Scientist: The target, from the citrate lyase beta subunit of Budviciaceae, is: MDLLRTLLFLPGNNPGMLQNGGVFGADAVILDLEDAVSPQEKDSARRLVSHALCKVNYGNSRKVVRINPLDCGGAQDIAAIVPCEPDALVLPKIDNVEMLRDVVALIEHAERPGQKPVRIIPYWKPR

The starting design, a 65-residue minibinder, is: HDYSTMLAIEFSKDENGRLVAELIEDPDSKLTRADQIKMVKDMMDEAKGEPSIYRALKQVLEKLQ

Modelled complex:
């Protein structure tokens, strides 16, 4: 039996949890800009998560960021987060292939020349 | 919103720049294997105009079957 995969959600508006999230040894840390963050804190959380990606040591954990839906700040999240080289983005509530293609295009636009491509994890509920 | 009824698929690029996909196992998922297969087939039908996405999803389907 393979080892159980663990995901640790860290609210993007909580600097203490972002700073300390690496000590748990999770398989991935999810730096969360979506459900854990109130609408009023989305801009500041984006900045905190960008900084955490650059400064905090998460060890062997994959660094994953959950962005907001494209029309609810997700495009801004992509522009700010992708250059900070997360391992992957979680895309909430993808329900069509066109939306997925739009996200892919935005990520490719935000990636710096020579940057390792950011992986994409849509959570999908087909109509 | 109940993520346990959603399918998570990771997309990345291989060494040749081609899009590849892999199902993410979620121990809290309520989806059966039959549910997963149906969802991937529905995604593939929608993706017929997007050969890269279609091809990546077909590989996921083959591993599920």
């Amino acid at each position: 039996m393979d080892l159980l995969r663990t995901l640790l959600f860290l609210p993007g508006n909580n600097p203490g949890m972002l700073q300390n999230g690496g000590v748990f040894g999770a398989d991935a840390v999810i730096l969360d800009l979506e459900d854990a963050v109130s609408p009023q804190e989305k801009d500041s959380a984006r900045r905190l998560v960008s900084h955490a990606l650059c400064k905090v040591n998460y060890g062997n954990s994959r660094k994953v960021v959950r962005i907001n839906p494209l029309d609810c700040g997700g495009a801004q999240d992509i522009a700010a987060i992708v250059p900070c080289e997360p391992d992957a983005l979680v895309l909430p509530k993808i329900d069509n292939v066109e939306m997925l293609r739009d996200v892919v295009a935005l990520i490719e636009h935000a990636e710096r020349p020579g940057q390792k491509p950011v992986r994409i994890i849509p959570y999908w509920k087909p109509r | 919103h109940d993520y346990s009824t959603m399918l998570a698929i990771e997309f990345s690029k291989d060494e040749n720049g081609r899009l590849v996909a892999e199902l993410i196992e979620d121990p809290d998922s309520k989806l059966t294997r039959a549910d997963q297969i149906k969802m991937v087939k529905d995604m593939m039908d929608e993706a017929k105009g997007e050969p890269s996405i279609y091809r990546a999803l077909k590989q996921v389907l083959e591993k599920l079957q």

Where do they meet?

Colleague: The binder's first strand pairs with the target strand running from Ile120 to Trp124. The binder's helices cover target Val97, Leu100 and Trp124, and its charged residues meet target Arg62, Arg101, Glu108 and Arg119. All structures and binding effects here are computed predictions, not experimental measurements.

Scientist: The first candidate swaps binder Tyr3 to Leu and Met39 to Phe. What happens?

Colleague: The pair is predicted to be very harmful, leaving no reliable pose. Tyr3, in the opening loop, hydrogen-bonds to target Glu34 and rests on Tyr123, while Met39, in the first helix, lies against target Trp124 and Pro126. Leucine lacks the hydroxyl and phenylalanine is stiffer than methionine, so either could be responsible. The starting design remains the template, our best so far.

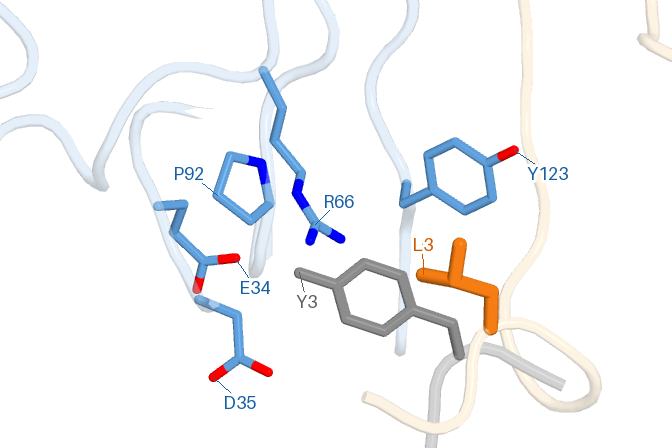
Binder Tyr3 to Leu near target Glu34, Arg66 and Tyr123, with the old side chain gray, the new one orange and target residues blue. These views use one predicted model apiece and draw its polar contacts as dashes; the text goes by what most predictions agree on, which may be fewer bonds.

Scientist: What about Phe11 to Asp, in the binder's first strand?

Colleague: The calculation strongly disfavors it and finds no dependable binding mode. Phe11 sits against target Leu100 and Pro122, and its backbone bonds to Ile120. Aspartate probably fails because it puts a charge on a nonpolar patch and is a poor strand former.

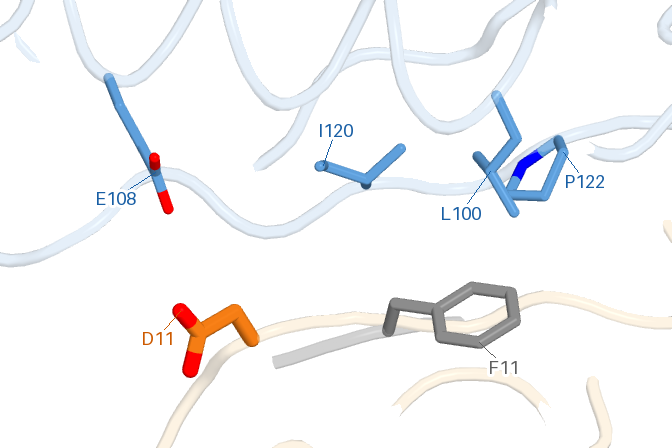
Phe11 to Asp, overlaid on the earlier pose, with target Leu100, Glu108, Ile120 and Pro122.

Scientist: And Val20 to Ala, in the second strand?

Colleague: That is predicted to be helpful, and it becomes the template. Neither residue makes a lasting target contact. Hydrogen bonds from binder His1, Tyr3 and Ser12 to target Lys93, Glu34 and Arg119, respectively, even disappear, so the contacts don't explain the gain.

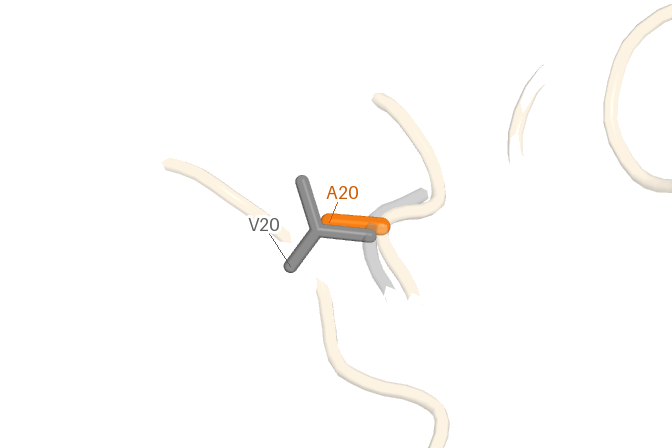
Val20 to Ala, with no target residue close enough to show.

Scientist: Suppose binder Glu46 goes to Asp and Glu50 to Tyr.

Colleague: The pair is predicted to be harmless but no improvement, so the template stays. In the first helix, Asp46 keeps glutamate's hydrogen bond to the target's Val97 backbone and its salt bridge with Arg127, though it no longer rests on Asn96. In the following loop, Tyr50 gives up the salt bridge with target Arg101 but lies against both Arg101 and Val97, which may compensate.

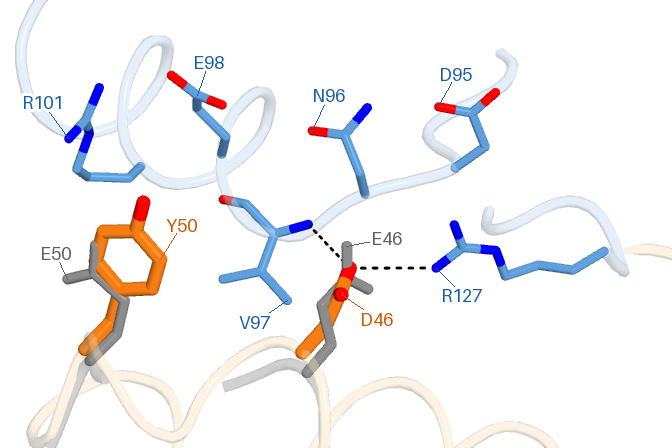
Glu46 to Asp and Glu50 to Tyr, with target Asn96, Val97, Arg101 and Arg127.

Scientist: How does Ala47 to Val with Glu50 to Leu fare?

Colleague: The predicted effect is strongly negative. Binder position 47, in the first helix, still touches target Val97. Leu50 trades the Arg101 salt bridge for packing, and farther away binder Phe11 loses target Leu100. The candidate with Tyr50 lacks that bridge too, so its loss alone is an unlikely explanation. A branched valine may crowd the helix against the target, but the swaps aren't separated.

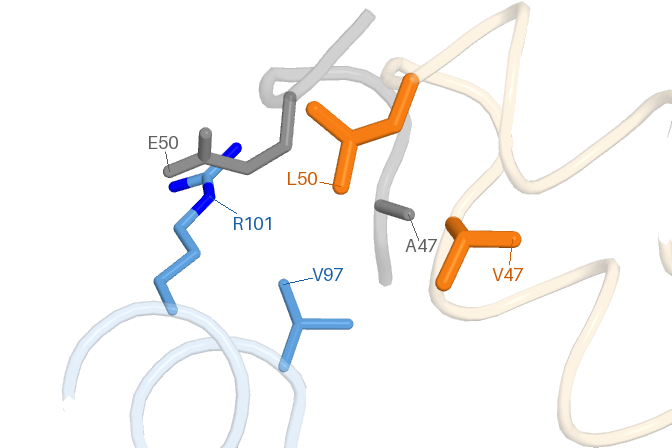
Ala47 to Val and Glu50 to Leu, beside target Val97 and Arg101.

Scientist: What does Ser52 to Gly do in the binder's second helix?

Colleague: The calculation is essentially indifferent, and we keep serine. Neither residue holds a contact with the target.

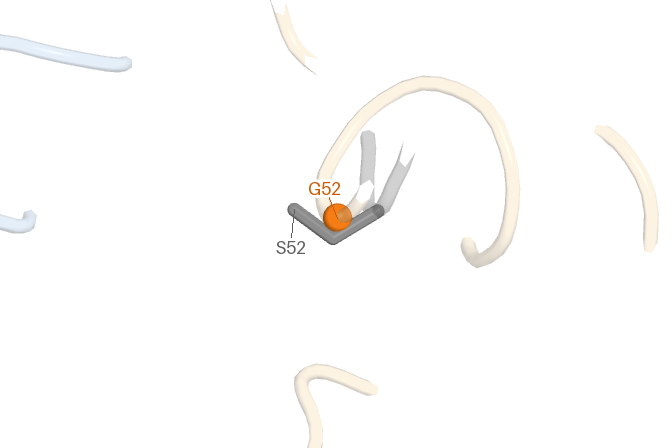
Ser52 to Gly, with no target residue in drawing range.

Scientist: Take His1 to Trp together with Lys13 to Val.

Colleague: They are predicted to destabilize the complex severely, and no trustworthy pose emerges. His1, at the binder's tip, leans on target Lys93. Lys13, in the first strand, forms a salt bridge with target Glu108 and touches Pro117. Valine has neither the charge nor the reach for that bridge, though the bulky tryptophan could also contribute.

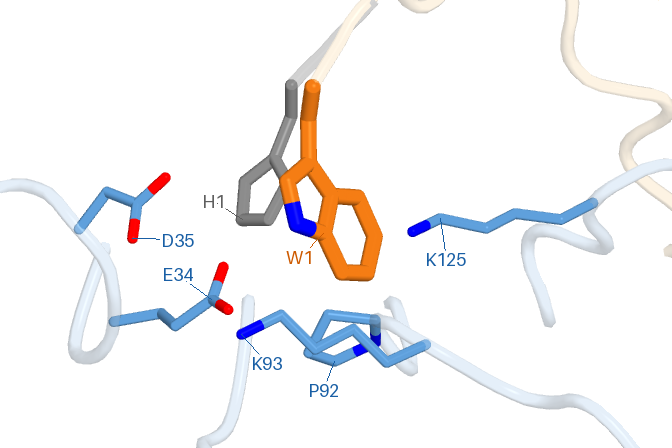
His1 to Trp, overlaid on the earlier pose, near target Glu34, Asp35 and Lys93.

Scientist: What if binder Ile9 becomes Arg?

Colleague: This swap is heavily disfavored by the calculation, which cannot place the binder with confidence. Ile9 pairs with target Pro122 through the backbone, so that contact alone doesn't explain the result. Its branched, nonpolar side chain may support the strand in a way that a long, charged one cannot.

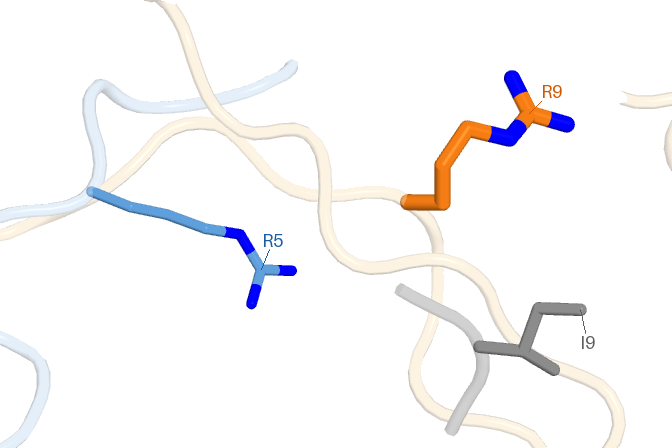
Ile9 to Arg, overlaid on the earlier pose, with target Arg5.

Scientist: How about Thr5 to Asn plus Gln36 to His?

Colleague: Together they are predicted to stabilize the complex, and both enter the template. In the binder's opening loop, Thr5 only grazes target Trp124 and Pro126, and Asn5 brushes Lys125 as well. Position 36, in the first helix, has no persistent target contact either way. Nothing here clearly accounts for the gain or assigns it to one swap.

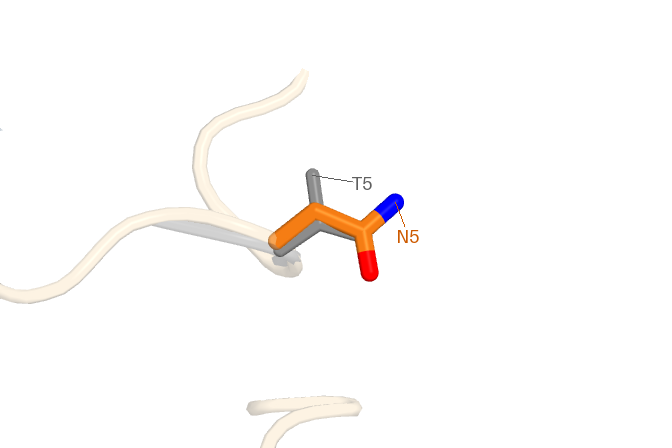
Thr5 to Asn, with no target residue near enough to appear.

Scientist: Does Ser52 to Gly behave differently on this template?

Colleague: No, the predicted effect is again neutral. The position still doesn't engage the target, and serine stays.

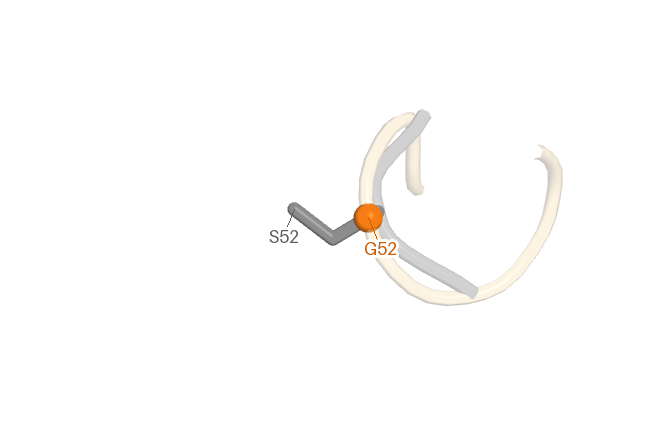
Ser52 to Gly on the updated template, with no target residue close enough to draw.

Scientist: Consider binder Met6 to Ile and Ala8 to Arg.

Colleague: That candidate is predicted to be very harmful. Met6, just before the first strand, spreads across target Tyr123, Trp124 and Lys125, whereas the shorter isoleucine reaches only Tyr123. Ala8 fits against Tyr123 too, but arginine loses that contact and merely skims the target's Leu7. A salt bridge appears between binder Glu22 and target Arg119, but it apparently cannot offset the thinner packing.

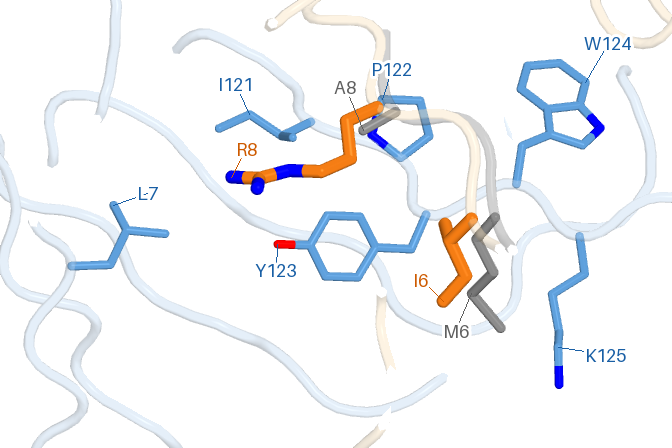
Met6 to Ile and Ala8 to Arg, with target Leu7, Tyr123, Trp124 and Lys125.

Scientist: And Leu7 to Asn with Glu10 to Arg, both in the binder's first strand?

Colleague: The calculation strongly disfavors them, with no credible pose. Leu7 pairs its backbone with target Trp124. Glu10 forms salt bridges with target Arg62 and Arg119 and lies against Ile121. An arginine there would be expected to repel those partners, and asparagine may also weaken the strand.

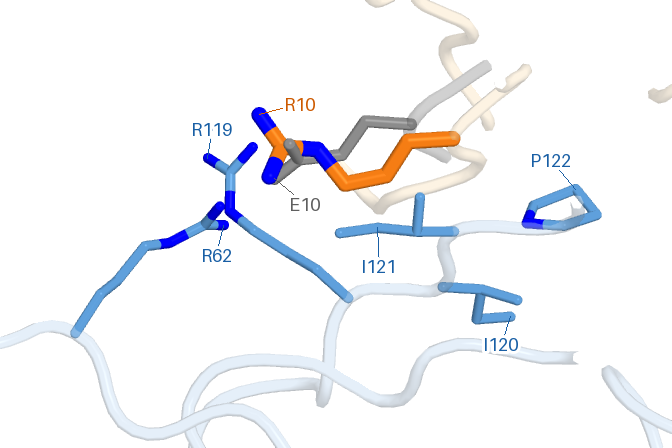
Glu10 to Arg, overlaid on the earlier pose, with target Arg62, Arg119 and Ile121.

Scientist: What comes of Ile9 to Ala with Glu46 to Asp?

Colleague: The predicted effect is negative and large. Ala9 loses the backbone bond to target Pro122, and binder Leu7 pairs with Pro122 instead of Trp124, suggesting that the strand slips out of register. Asp46 keeps its bond to target Val97 but loses the Arg127 salt bridge. Since Asp46 is tolerated alongside Tyr50 and Arg9 is disfavored alone, I suspect the missing isoleucine, though this pair can't prove it.

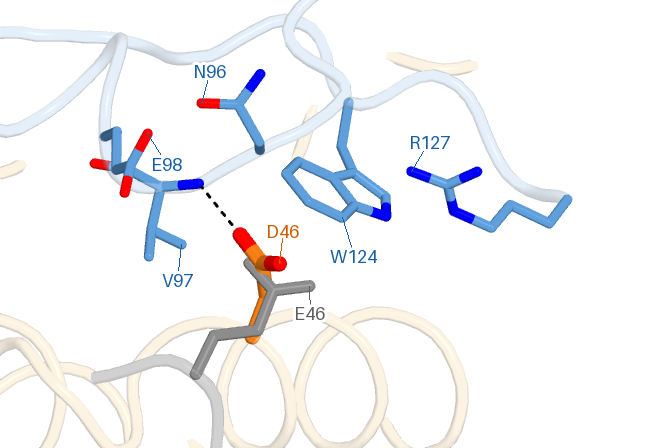
Glu46 to Asp, near target Asn96, Val97 and Arg127.

Scientist: Now binder Tyr3 to Lys and Glu46 to Arg?

Colleague: These are predicted to destabilize the complex greatly, leaving its arrangement uncertain. In this template Tyr3 hydrogen-bonds to target Arg66 and rests on Tyr123, while Glu46 engages the Val97 backbone and Arg127. Each swap brings a positive charge toward a target arginine, so repulsion is plausible at either site.

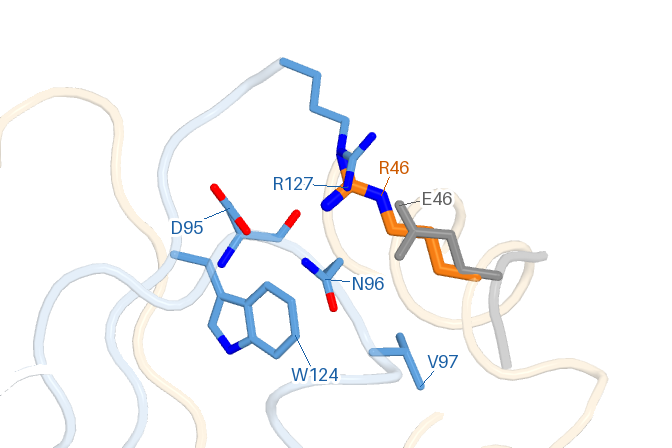
Glu46 to Arg, overlaid on the earlier pose, with target Asp95, Val97 and Arg127.

Scientist: What about Asn5 to Met and Ala21 to Gly?

Colleague: The calculation favors this pair, which gives us a new template. Like asparagine, binder Met5 only brushes target Trp124, Lys125 and Pro126, and position 21, in the second strand, still has no stable target contact. Binder His1 gains a hydrogen bond to target Glu34, so the opening loop may settle better, but neither swap can take the credit alone.

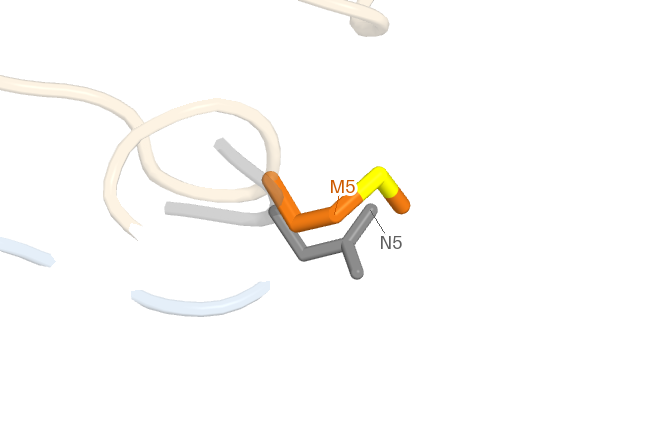
Asn5 to Met, with no target residue close enough to display.

Scientist: How does Glu22 to Phe do with Glu46 to Asp?

Colleague: The combination is predicted to be very harmful. Binder position 22, in the second strand, has no steady partner on the target before or after. Asp46 retains the Arg127 salt bridge but loses the hydrogen bond to the Val97 backbone. That loss may matter, or phenylalanine may disturb the binder's own sheet.

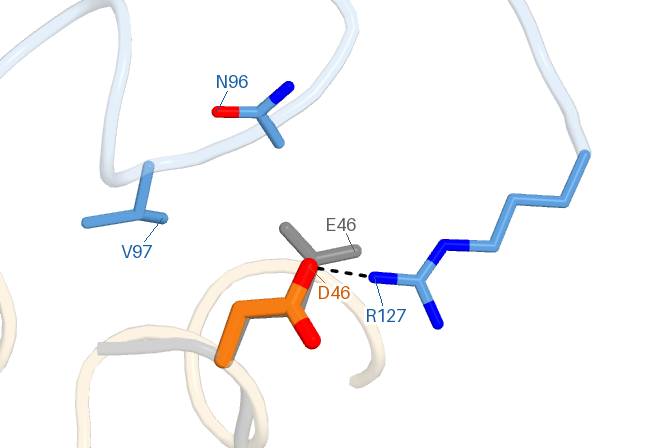
Glu46 to Asp, with target Asn96, Val97 and Arg127.

Scientist: And Leu31 to Phe, in the loop before the binder's first helix?

Colleague: The predicted effect is sharply negative. Leucine's light touch on target Pro126 disappears and the binder shifts. Its His1, Tyr3 and Met6 lose their respective contacts with target Glu34, Arg66 and Tyr123. The larger ring may not fit, dislodging the opening loop indirectly.

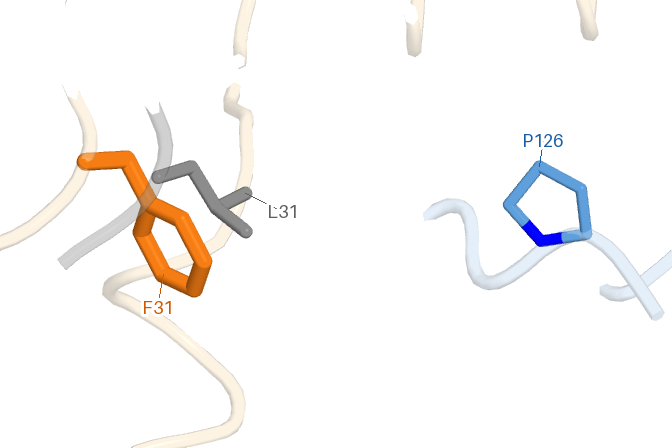
Leu31 to Phe, beside target Pro126.

Scientist: Which design comes out best overall?

Colleague: The one carrying Thr5 to Met, Val20 to Ala, Ala21 to Gly and Gln36 to His. The calculation favors it far above the start and is confident of its interface, although all the retained swaps lie at the edge of that interface or outside it. Its sequence is: HDYSMMLAIEFSKDENGRLAGELIEDPDSKLTRADHIKMVKDMMDEAKGEPSIYRALKQVLEKLQ

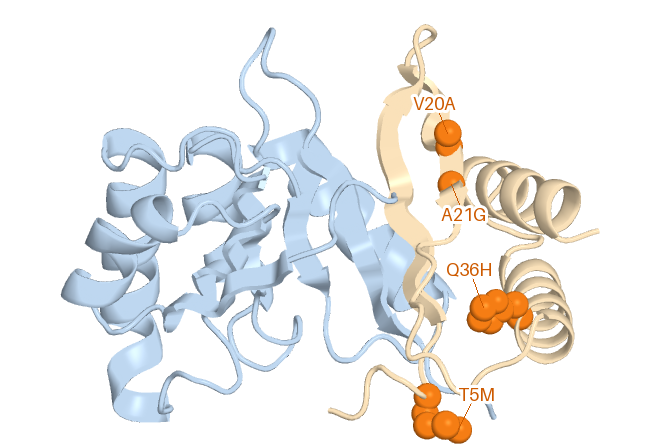
The final complex, with the target pale blue, the binder pale orange and side chains that differ from the start as orange spheres.

Scientist: So what does this target want from a binder?

Colleague: The predictions favor a strand paired in register with target Ile120 to Trp124, with isoleucine at binder position 9 and a large nonpolar side chain, Phe11, over target Leu100 and Pro122. The other preferences rest on the modelled contacts and on paired swaps, so they are less certain. Tyr3, a long Met6 and a small Ala8 gather around target Tyr123. Met39 and Met43 cover target Trp124, and Ala47 and Ile53 cover Val97.

The favored charges complement the target: binder Glu10 faces Arg62 and Arg119, Glu46 faces Arg127, and Lys13 faces Glu108. Glu50, opposite target Arg101, appears more negotiable. The predictions argue against a charge at binder position 9 or 11, positive residues facing the target's arginines, and a bulky ring at position 31.